Q: The target is an FtsK gamma domain-containing protein from Enterobacterales, and the binder is a nanobody.

Target sequence: MSEESHKILSLKMDEELYEKTIKFIDQKGLKNLNIKKVQFQFRTGYFRAARVVERIRLEKGVTGTKINKD

Starting nanobody: QVQLQESGGGLVQAGGSLRLSCATSTHISSFRLMAWFRQAPGKEREFVAVLDVRYGPTDYANSVKNRFTISRDNAKNTVYLQMNSLKPEDTAVYYCAAGRVLSYPRVPEEYNNWGQGTQVTVSS

The predicted pose of the binder on its target:
């Protein structure tokens, strides 16, 4: 399997985790998000959880919508 | 320009240990990821270990898990790979890599800085 194919698969898994995480935040009314919470909730590895959480923090900070860091 | 220099490679009998070092010309904290890769003759470069410099978590290839440990010494600007219970299959040139952003740590193309490599040879 090519390097590009492995990266494409990882991007797809990240996108799935991202969508689940956004839905979880909305459904629970969460104001804070951390990497450990995502790892535990969705049983995912550290690096995928870290990429997703940092993306969400950047997006919410950039748009003026904030999810507080504990 | 950032420079990475590996050392500590050599010839060792199966079951033995080696400690590789990767000295950097800048603070380790200027990077987000520090990693080790290896390449055996005729094979593709493969992921060995990674450290998230900012928060500390690590990850390992399944083939080296519980035998290899990545660590660091910030005062010496050095990252280490402790290799225990070495096998002939571990024979390869070992490369240190550094990246400035959180990315896909197992993908070599995600790293902007590479050392020249150090040879590890494990005899049976």
């Amino acid at each position: 399997m090519s390097e590009e194919s492995h990266k494409i698969l990882s991007l797809k898994m990240d996108e799935e985790l991202y969508e689940k995480t956004i839905k979880f935040i909305d459904q629970k009314g969460l104001k804070n998000l951390n990497i450990k919470k995502v790892q535990f909730q969705f049983r995912t590895g550290y690096f995928r959880a870290a990429r997703v959480v940092e993306r969400i923090r950047l997006e919410k900070g950039v748009t003026g919508t904030k999810i507080n860091k504990d | 320009q950032v420079q990475l220099q590996e050392s500590g490679g050599g010839l060792v009998q199966a079951g033995g240990s080696l400690r590789l070092s990767c000295a950097t010309s800048t603070h380790i904290s200027s990077f987000r990821l520090m990693a080790w890769f290896r390449q055996a003759p005729g094979k593709e470069r493969e992921f060995v270990a990674v450290l998230d410099v900012r928060y500390g978590p690590t990850d390992y290839a399944n083939s080296v898990k519980n035998r290899f440990t990545i660590s660091r010494d910030n005062a010496k600007n050095t990252v280490y790979l402790q290799m225990n219970s070495l096998k002939p299959e571990d024979t390869a040139v070992y490369y240190c890599a550094a990246g400035r952003v959180l990315s896909y740590p197992r993908v070599p193309e995600e790293y902007n800085n590479w050392g020249q490599g150090t040879q590890v040879t494990v005899s049976s």

A: All structures and changes in binding here are a computational model's predictions, not measurements.

Q: Round 1 is V50H+D52H in the binder's CDR2, numbering each chain sequentially. Val50 rests against target Phe47, while Asp52 hydrogen-bonds to target Tyr46 and touches both rings. Would you keep this variant or drop it?

A: Drop it; predicted binding suffers badly. No reliable pose emerges, so its contacts are unknown. Two histidines may be too bulky beside those aromatic rings.

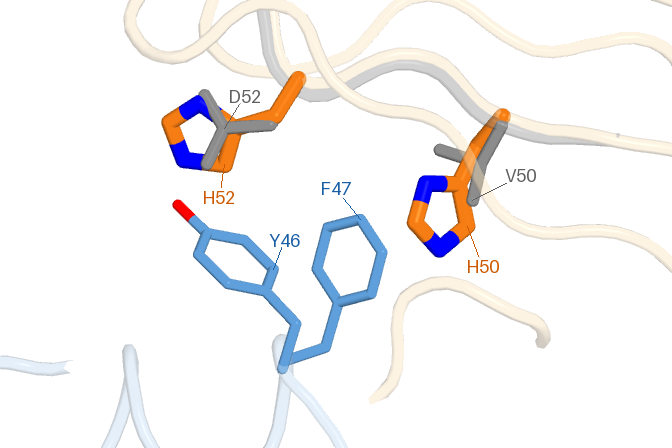
V50H+D52H on the parent's pose near target Tyr46 and Phe47, with old side chains gray, new ones orange and target residues blue. In every panel, a dashed line is a polar contact in that particular model; the text follows the consensus of the predictions, so the two can differ.

Q: Round 2 is R32K+P108Y. Arg32 in CDR1 forms a salt bridge with target Glu54, and Pro108 in CDR3 lies against target Glu3. Does this weaken or strengthen the grip?

A: It greatly weakens the predicted grip, leaving no trustworthy pose. Lysine keeps the charge but lacks arginine's reach and forked hydrogen-bonding tip, while losing proline may loosen the loop. Either could be responsible.

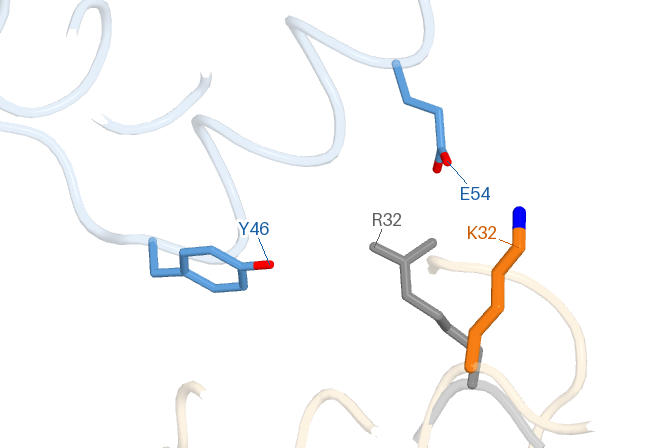
R32K, with target Tyr46 and Glu54.

Q: Round 3, D52F+P57F, replaces two CDR2 residues that touch target Tyr46, including its hydrogen-bond partner. Does it disrupt association?

A: Yes, severely in the prediction, and the binder cannot be placed with confidence. Aromatic rings might seem good company for an aromatic patch, but phenylalanine cannot make aspartate's hydrogen bond and needs much more room.

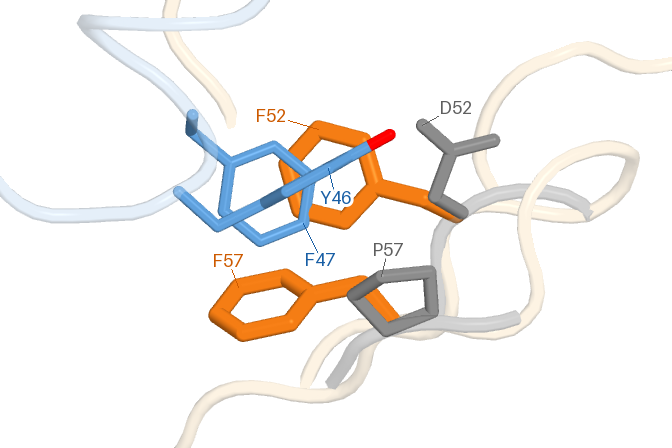
D52F+P57F on the parent's pose, near target Tyr46 and Phe47.

Q: Round 4 is Y104L+V107I in CDR3. Tyr104 lies against target Lys7, Ser10, Leu11 and Arg51 and hydrogen-bonds to Asp14; Val107 only grazes target Glu3. Worth it?

A: Probably, yes. A gain in binding is predicted, and this becomes the parent. Leu104 keeps the contacts with target Lys7, Leu11 and Arg51 without the hydrogen bond, and Ile107 brushes Glu3 and Lys7. Target Phe47 also trades contact with binder Leu102 for binder Leu33. Leucine may suit the nonpolar surface formed by Leu11 and the stems of the two basic residues, though the mutations share the credit.

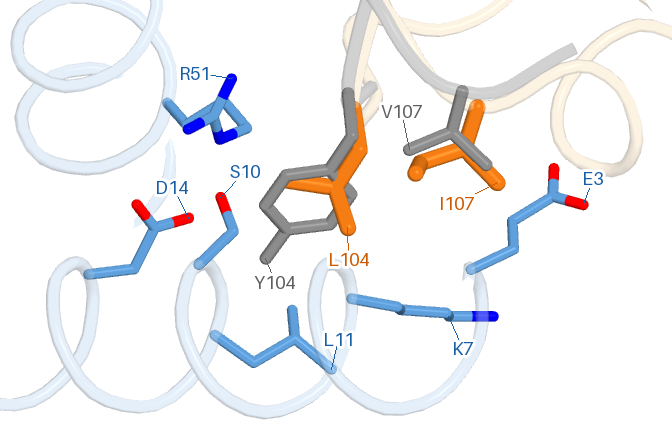
Y104L+V107I, with target Glu3, Lys7, Ser10, Leu11, Asp14 and Arg51.

Q: Round 5 is Y55H+G99V. Tyr55 in CDR2 leans on target Ile35, while Gly99 in CDR3 has no lasting contact. Keep or drop?

A: Drop it; modelled binding falls sharply. The binder adopts a different pose, in which neither new residue steadily touches the target. The smaller, more polar histidine may cover less well than tyrosine, or valine may reshape CDR3.

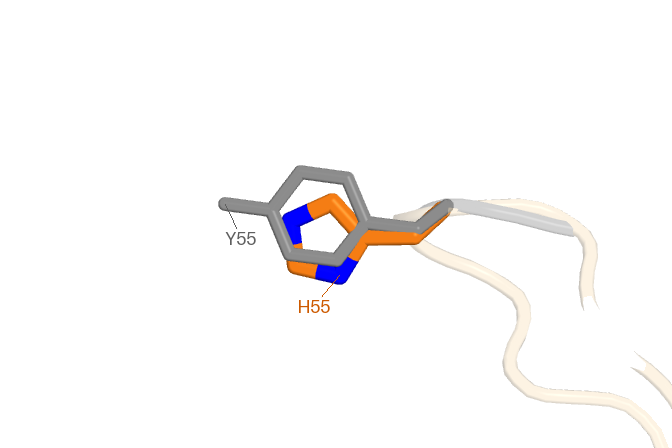
Y55H, with the old binder laid onto the new pose and no target residue close enough to draw.

Q: Round 6 is P105T+N112D in CDR3. Pro105 sits against target Phe47, and Asn112 makes no steady contact. Is the grip weaker or stronger?

A: Much weaker, by prediction, with no dependable pose. Threonine frees a backbone that proline restrains, and aspartate adds a charge, but there are no contacts to show whether either matters.

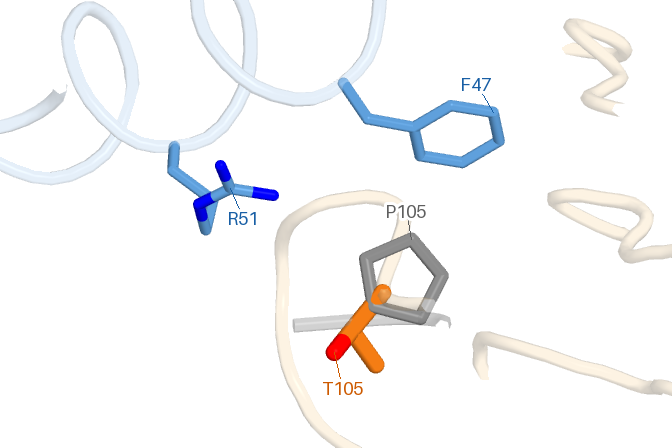
P105T on the parent's pose, near target Phe47 and Arg51.

Q: Round 7 is D52I+P105V. Both original residues touch target Phe47, and Asp52 also bonds to target Tyr46. Is association disrupted?

A: Yes, the model expects a large loss and finds no convincing pose. Isoleucine cannot accept a hydrogen bond, so this is a third failing pair that removes Asp52, although valine may contribute.

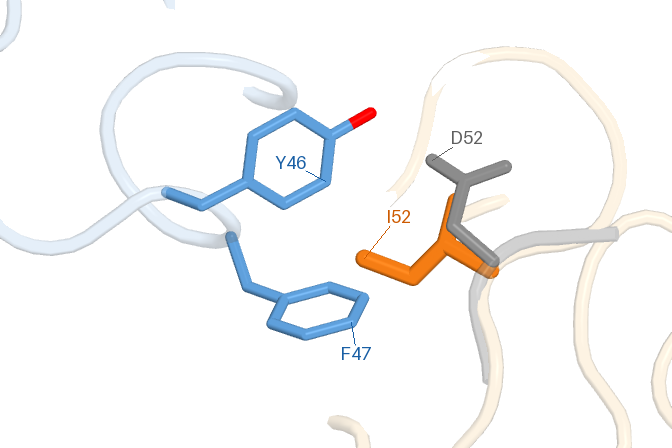
D52I on the parent's pose, near target Tyr46 and Phe47.

Q: Round 8, R32H+I107V, replaces the salt-bridge partner of target Glu54 and reverts the isoleucine that brushes target Glu3 and Lys7. Worth making?

A: Probably not; binding is predicted to fall steeply. His32 only just reaches target Glu54, and Val107 grazes Glu3 alone. Histidine is shorter than arginine and mostly neutral, so the lost salt bridge is a likely cause, though the reversion may cost something too.

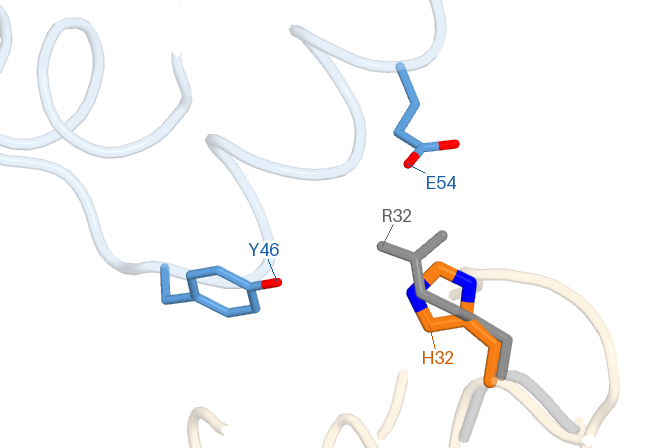
R32H, with target Tyr46 and Glu54.

Q: Round 9 is R32Y+L33W in CDR1, where Arg32 pairs with target Glu54 and Leu33 touches target Phe47. Would you keep it?

A: No; computed binding suffers heavily. Trp33 still meets target Phe47, but Tyr32 has no stable contact and the pose shifts. Binder Leu102 leaves target Ala50 and Arg51 for Arg55, binder Val101 meets target Glu54, and binder Ser103 loses its backbone hydrogen bond to target Arg51. Binder Arg54 also approaches target Arg57, a like charge. The added bulk and missing salt bridge plausibly push CDR3 out of place.

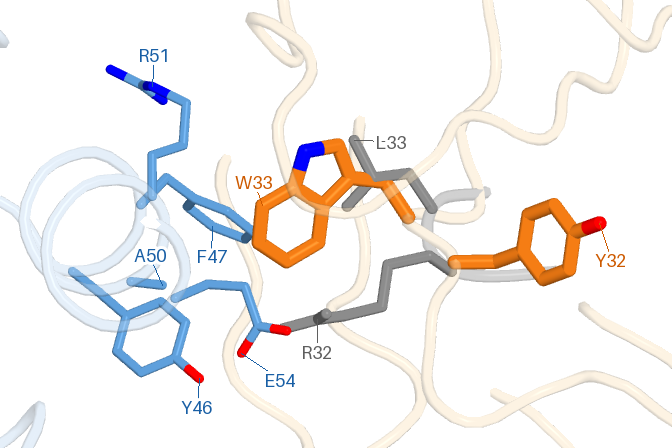
R32Y+L33W, with target Tyr46, Phe47, Ala50, Arg51 and Glu54.

Q: Round 10 is S103Q+L104K in CDR3. Ser103 makes that backbone bond to target Arg51, and Leu104 nestles against target Lys7, Leu11 and Arg51. What happens to the grip?

A: It is predicted to weaken greatly, and no pose is reliable. Lysine would bring a positive charge between two positive target residues, where uncharged tyrosine and leucine both fit. The longer glutamine might also crowd the loop.

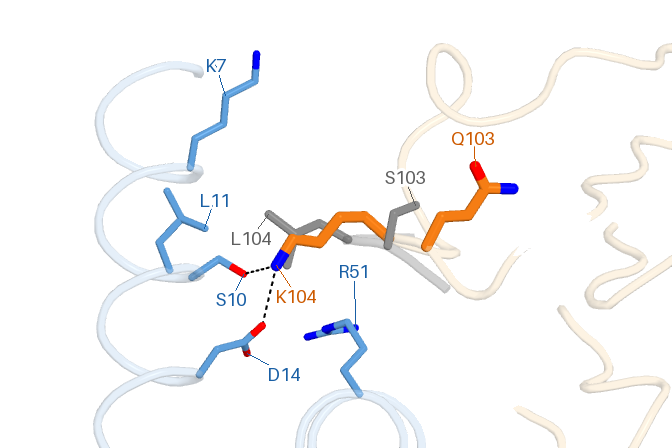
S103Q+L104K, with target Lys7, Ser10, Leu11, Asp14 and Arg51.

Q: Round 11 is E109S+N112D in CDR3. Glu109 sits near the like charge of target Glu3, and Asn112 has no regular target partner. Does this disrupt association?

A: No, predicted association improves, making this the new parent. Ser109 hydrogen-bonds to target Glu3, including through the backbone, and binder Ile107 now rests on target His6. Asp112 makes no steady contact. Exchanging repulsion for hydrogen bonds is the likely benefit, though E109S is not tested alone.

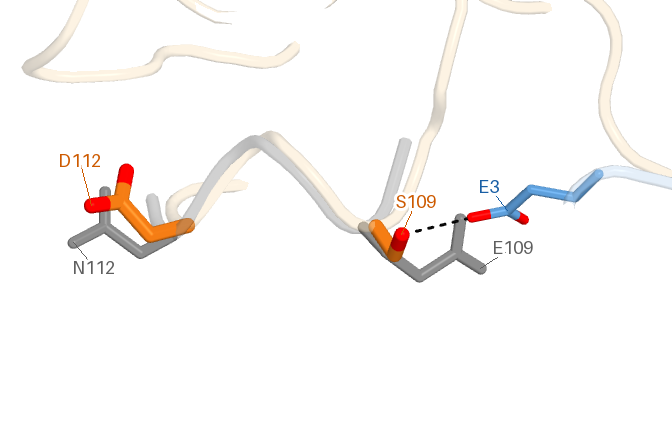
E109S+N112D, with target Glu3.

Q: Round 12 is D52S+L102Y. Asp52 bonds to target Tyr46, and Leu102 in CDR3 lies across target Ala50, Arg51 and Glu54. Is it worth it?

A: Probably not; a large drop is expected, without a credible pose. Serine can hydrogen-bond, but it is shorter than aspartate and uncharged, while tyrosine may be too large against that helix.

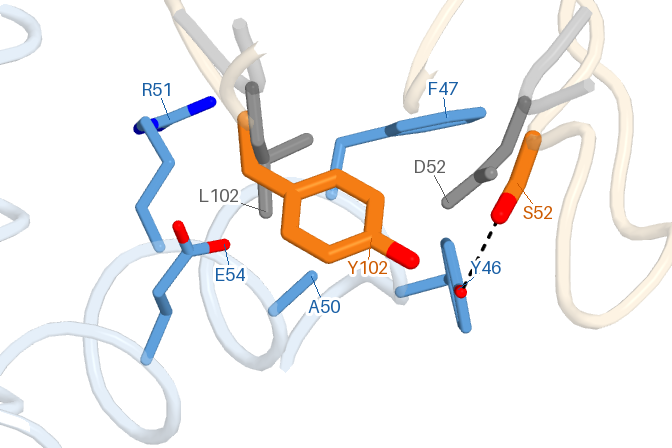
D52S+L102Y, with target Tyr46, Phe47, Ala50, Arg51 and Glu54.

Q: Round 13, V50L+D52G, changes two CDR2 contacts with target Phe47, one also bonded to target Tyr46. Keep or drop?

A: Drop it; predicted binding is far poorer and the pose is uncertain. Glycine removes the bonding side chain altogether, so crowding alone seems unlikely to explain the losses at position 52. Leucine's own effect is unknown, since Val50 changes only alongside Asp52.

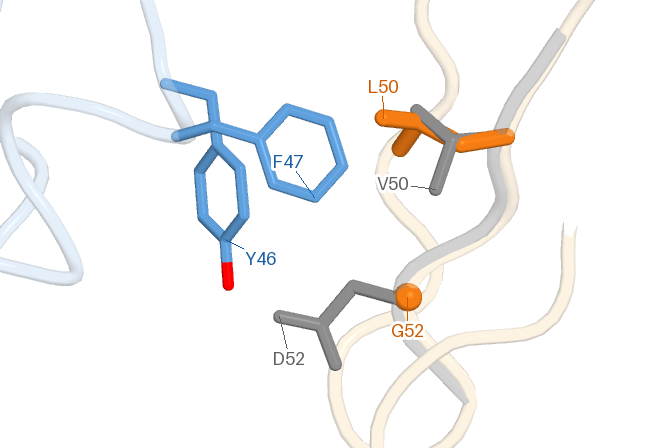
V50L+D52G on the parent's pose, near target Tyr46 and Phe47.

Q: Round 14 is Y55H+P105T. In this parent, Tyr55 only skims target Tyr46 and Glu54, and Pro105 rests on target Phe47. Weaker or stronger?

A: Far weaker in the model, with no settled pose. Both pairs containing Y55H fare badly, but so do both containing P105T up to here, so the contacts and outcomes leave the blame unassigned.

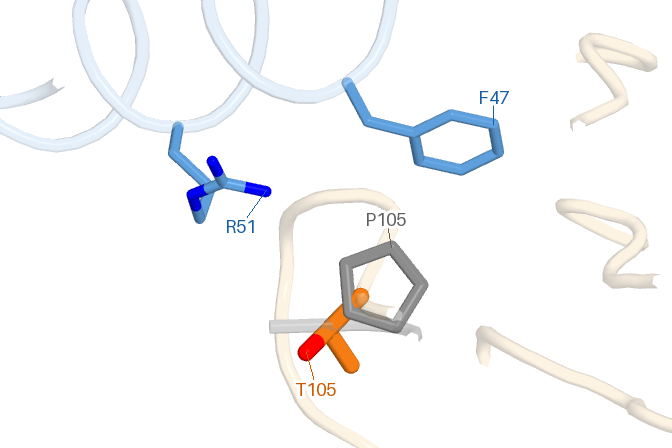
P105T on the parent's pose, near target Phe47 and Arg51.

Q: Round 15 is R32N+P57R. Arg32 bridges to target Glu54, and Pro57 lies against target Tyr46. Is association disrupted?

A: Yes, strongly, according to the prediction. Arg57 of the binder still touches target Tyr46, but Asn32 has no lasting contact. Binder Tyr55 regains target Ile35, while binder Pro108 loses target Glu3. Short, neutral asparagine cannot form the salt bridge, which again suggests that Arg32 matters.

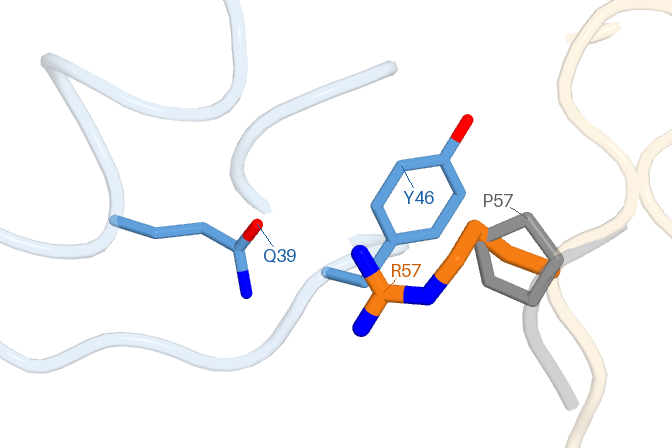
P57R, with target Gln39 and Tyr46.

Q: Round 16 is G99V+P105T in CDR3. Gly99 has no steady target contact, and Pro105 touches target Phe47. Worth it?

A: Probably, yes. Binding is predicted to improve, and both mutations are carried forward. Thr105 keeps the contact with target Phe47 and Val99 adds none, so contacts do not explain the gain. Valine might restrict the loop as threonine relaxes it. Each appears in failing pairs earlier, which shows how much partners and parent can matter. It also makes Y55H the stronger suspect in rounds 5 and 14.

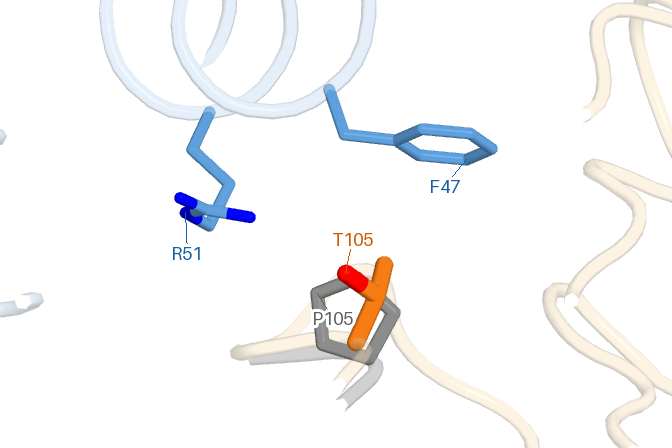
P105T, with target Phe47 and Arg51.

Q: Which design is best overall?

A: The round 16 design, carrying G99V+Y104L+P105T+V107I+E109S+N112D, all in CDR3. Its predicted binding is far better than the starting design's, and its modelled interface is confident.

Final nanobody: QVQLQESGGGLVQAGGSLRLSCATSTHISSFRLMAWFRQAPGKEREFVAVLDVRYGPTDYANSVKNRFTISRDNAKNTVYLQMNSLKPEDTAVYYCAAVRVLSLTRIPSEYDNWGQGTQVTVSS

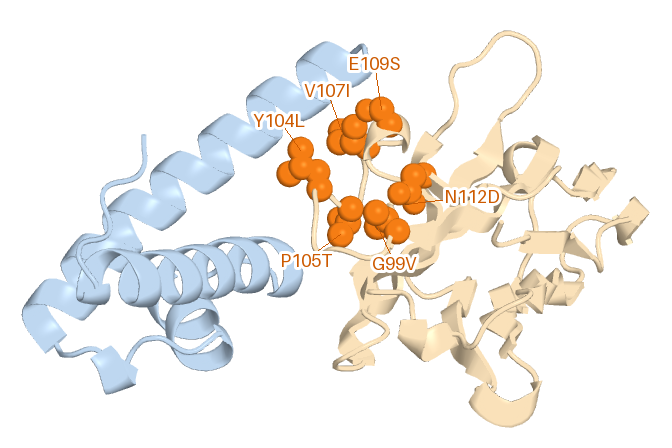
The final complex, with the target pale blue, the binder pale orange and side chains that differ from the start as orange spheres.

Q: What does this target want from a binder?

A: The predictions favor close packing around target Tyr46 and Phe47, supplied by binder Leu33, Val50, Pro57, Asp59 and Thr105, with Asp52 hydrogen-bonding to Tyr46. They also favor the long, positive Arg32 opposite target Glu54. Every variant replacing Asp52 or Arg32 fares much worse, though always with a second mutation.

In CDR3, they favor medium-sized nonpolar side chains against the target's helices: Leu102 on Ala50, Arg51 and Glu54; Leu104 on Lys7, Ser10, Leu11 and Arg51; and Ile107 on Glu3, His6 and Lys7. Binder Ser103 adds a backbone bond to target Arg51, and Glu110 a salt bridge to target Lys7. Target Glu3, also touched by binder Pro108, appears to prefer a small neutral hydrogen-bond partner such as Ser109.

They argue against an acid beside target Glu3, a positive charge between target Lys7 and Arg51, bulky new rings around target Tyr46 and Phe47, and histidine at binder position 55.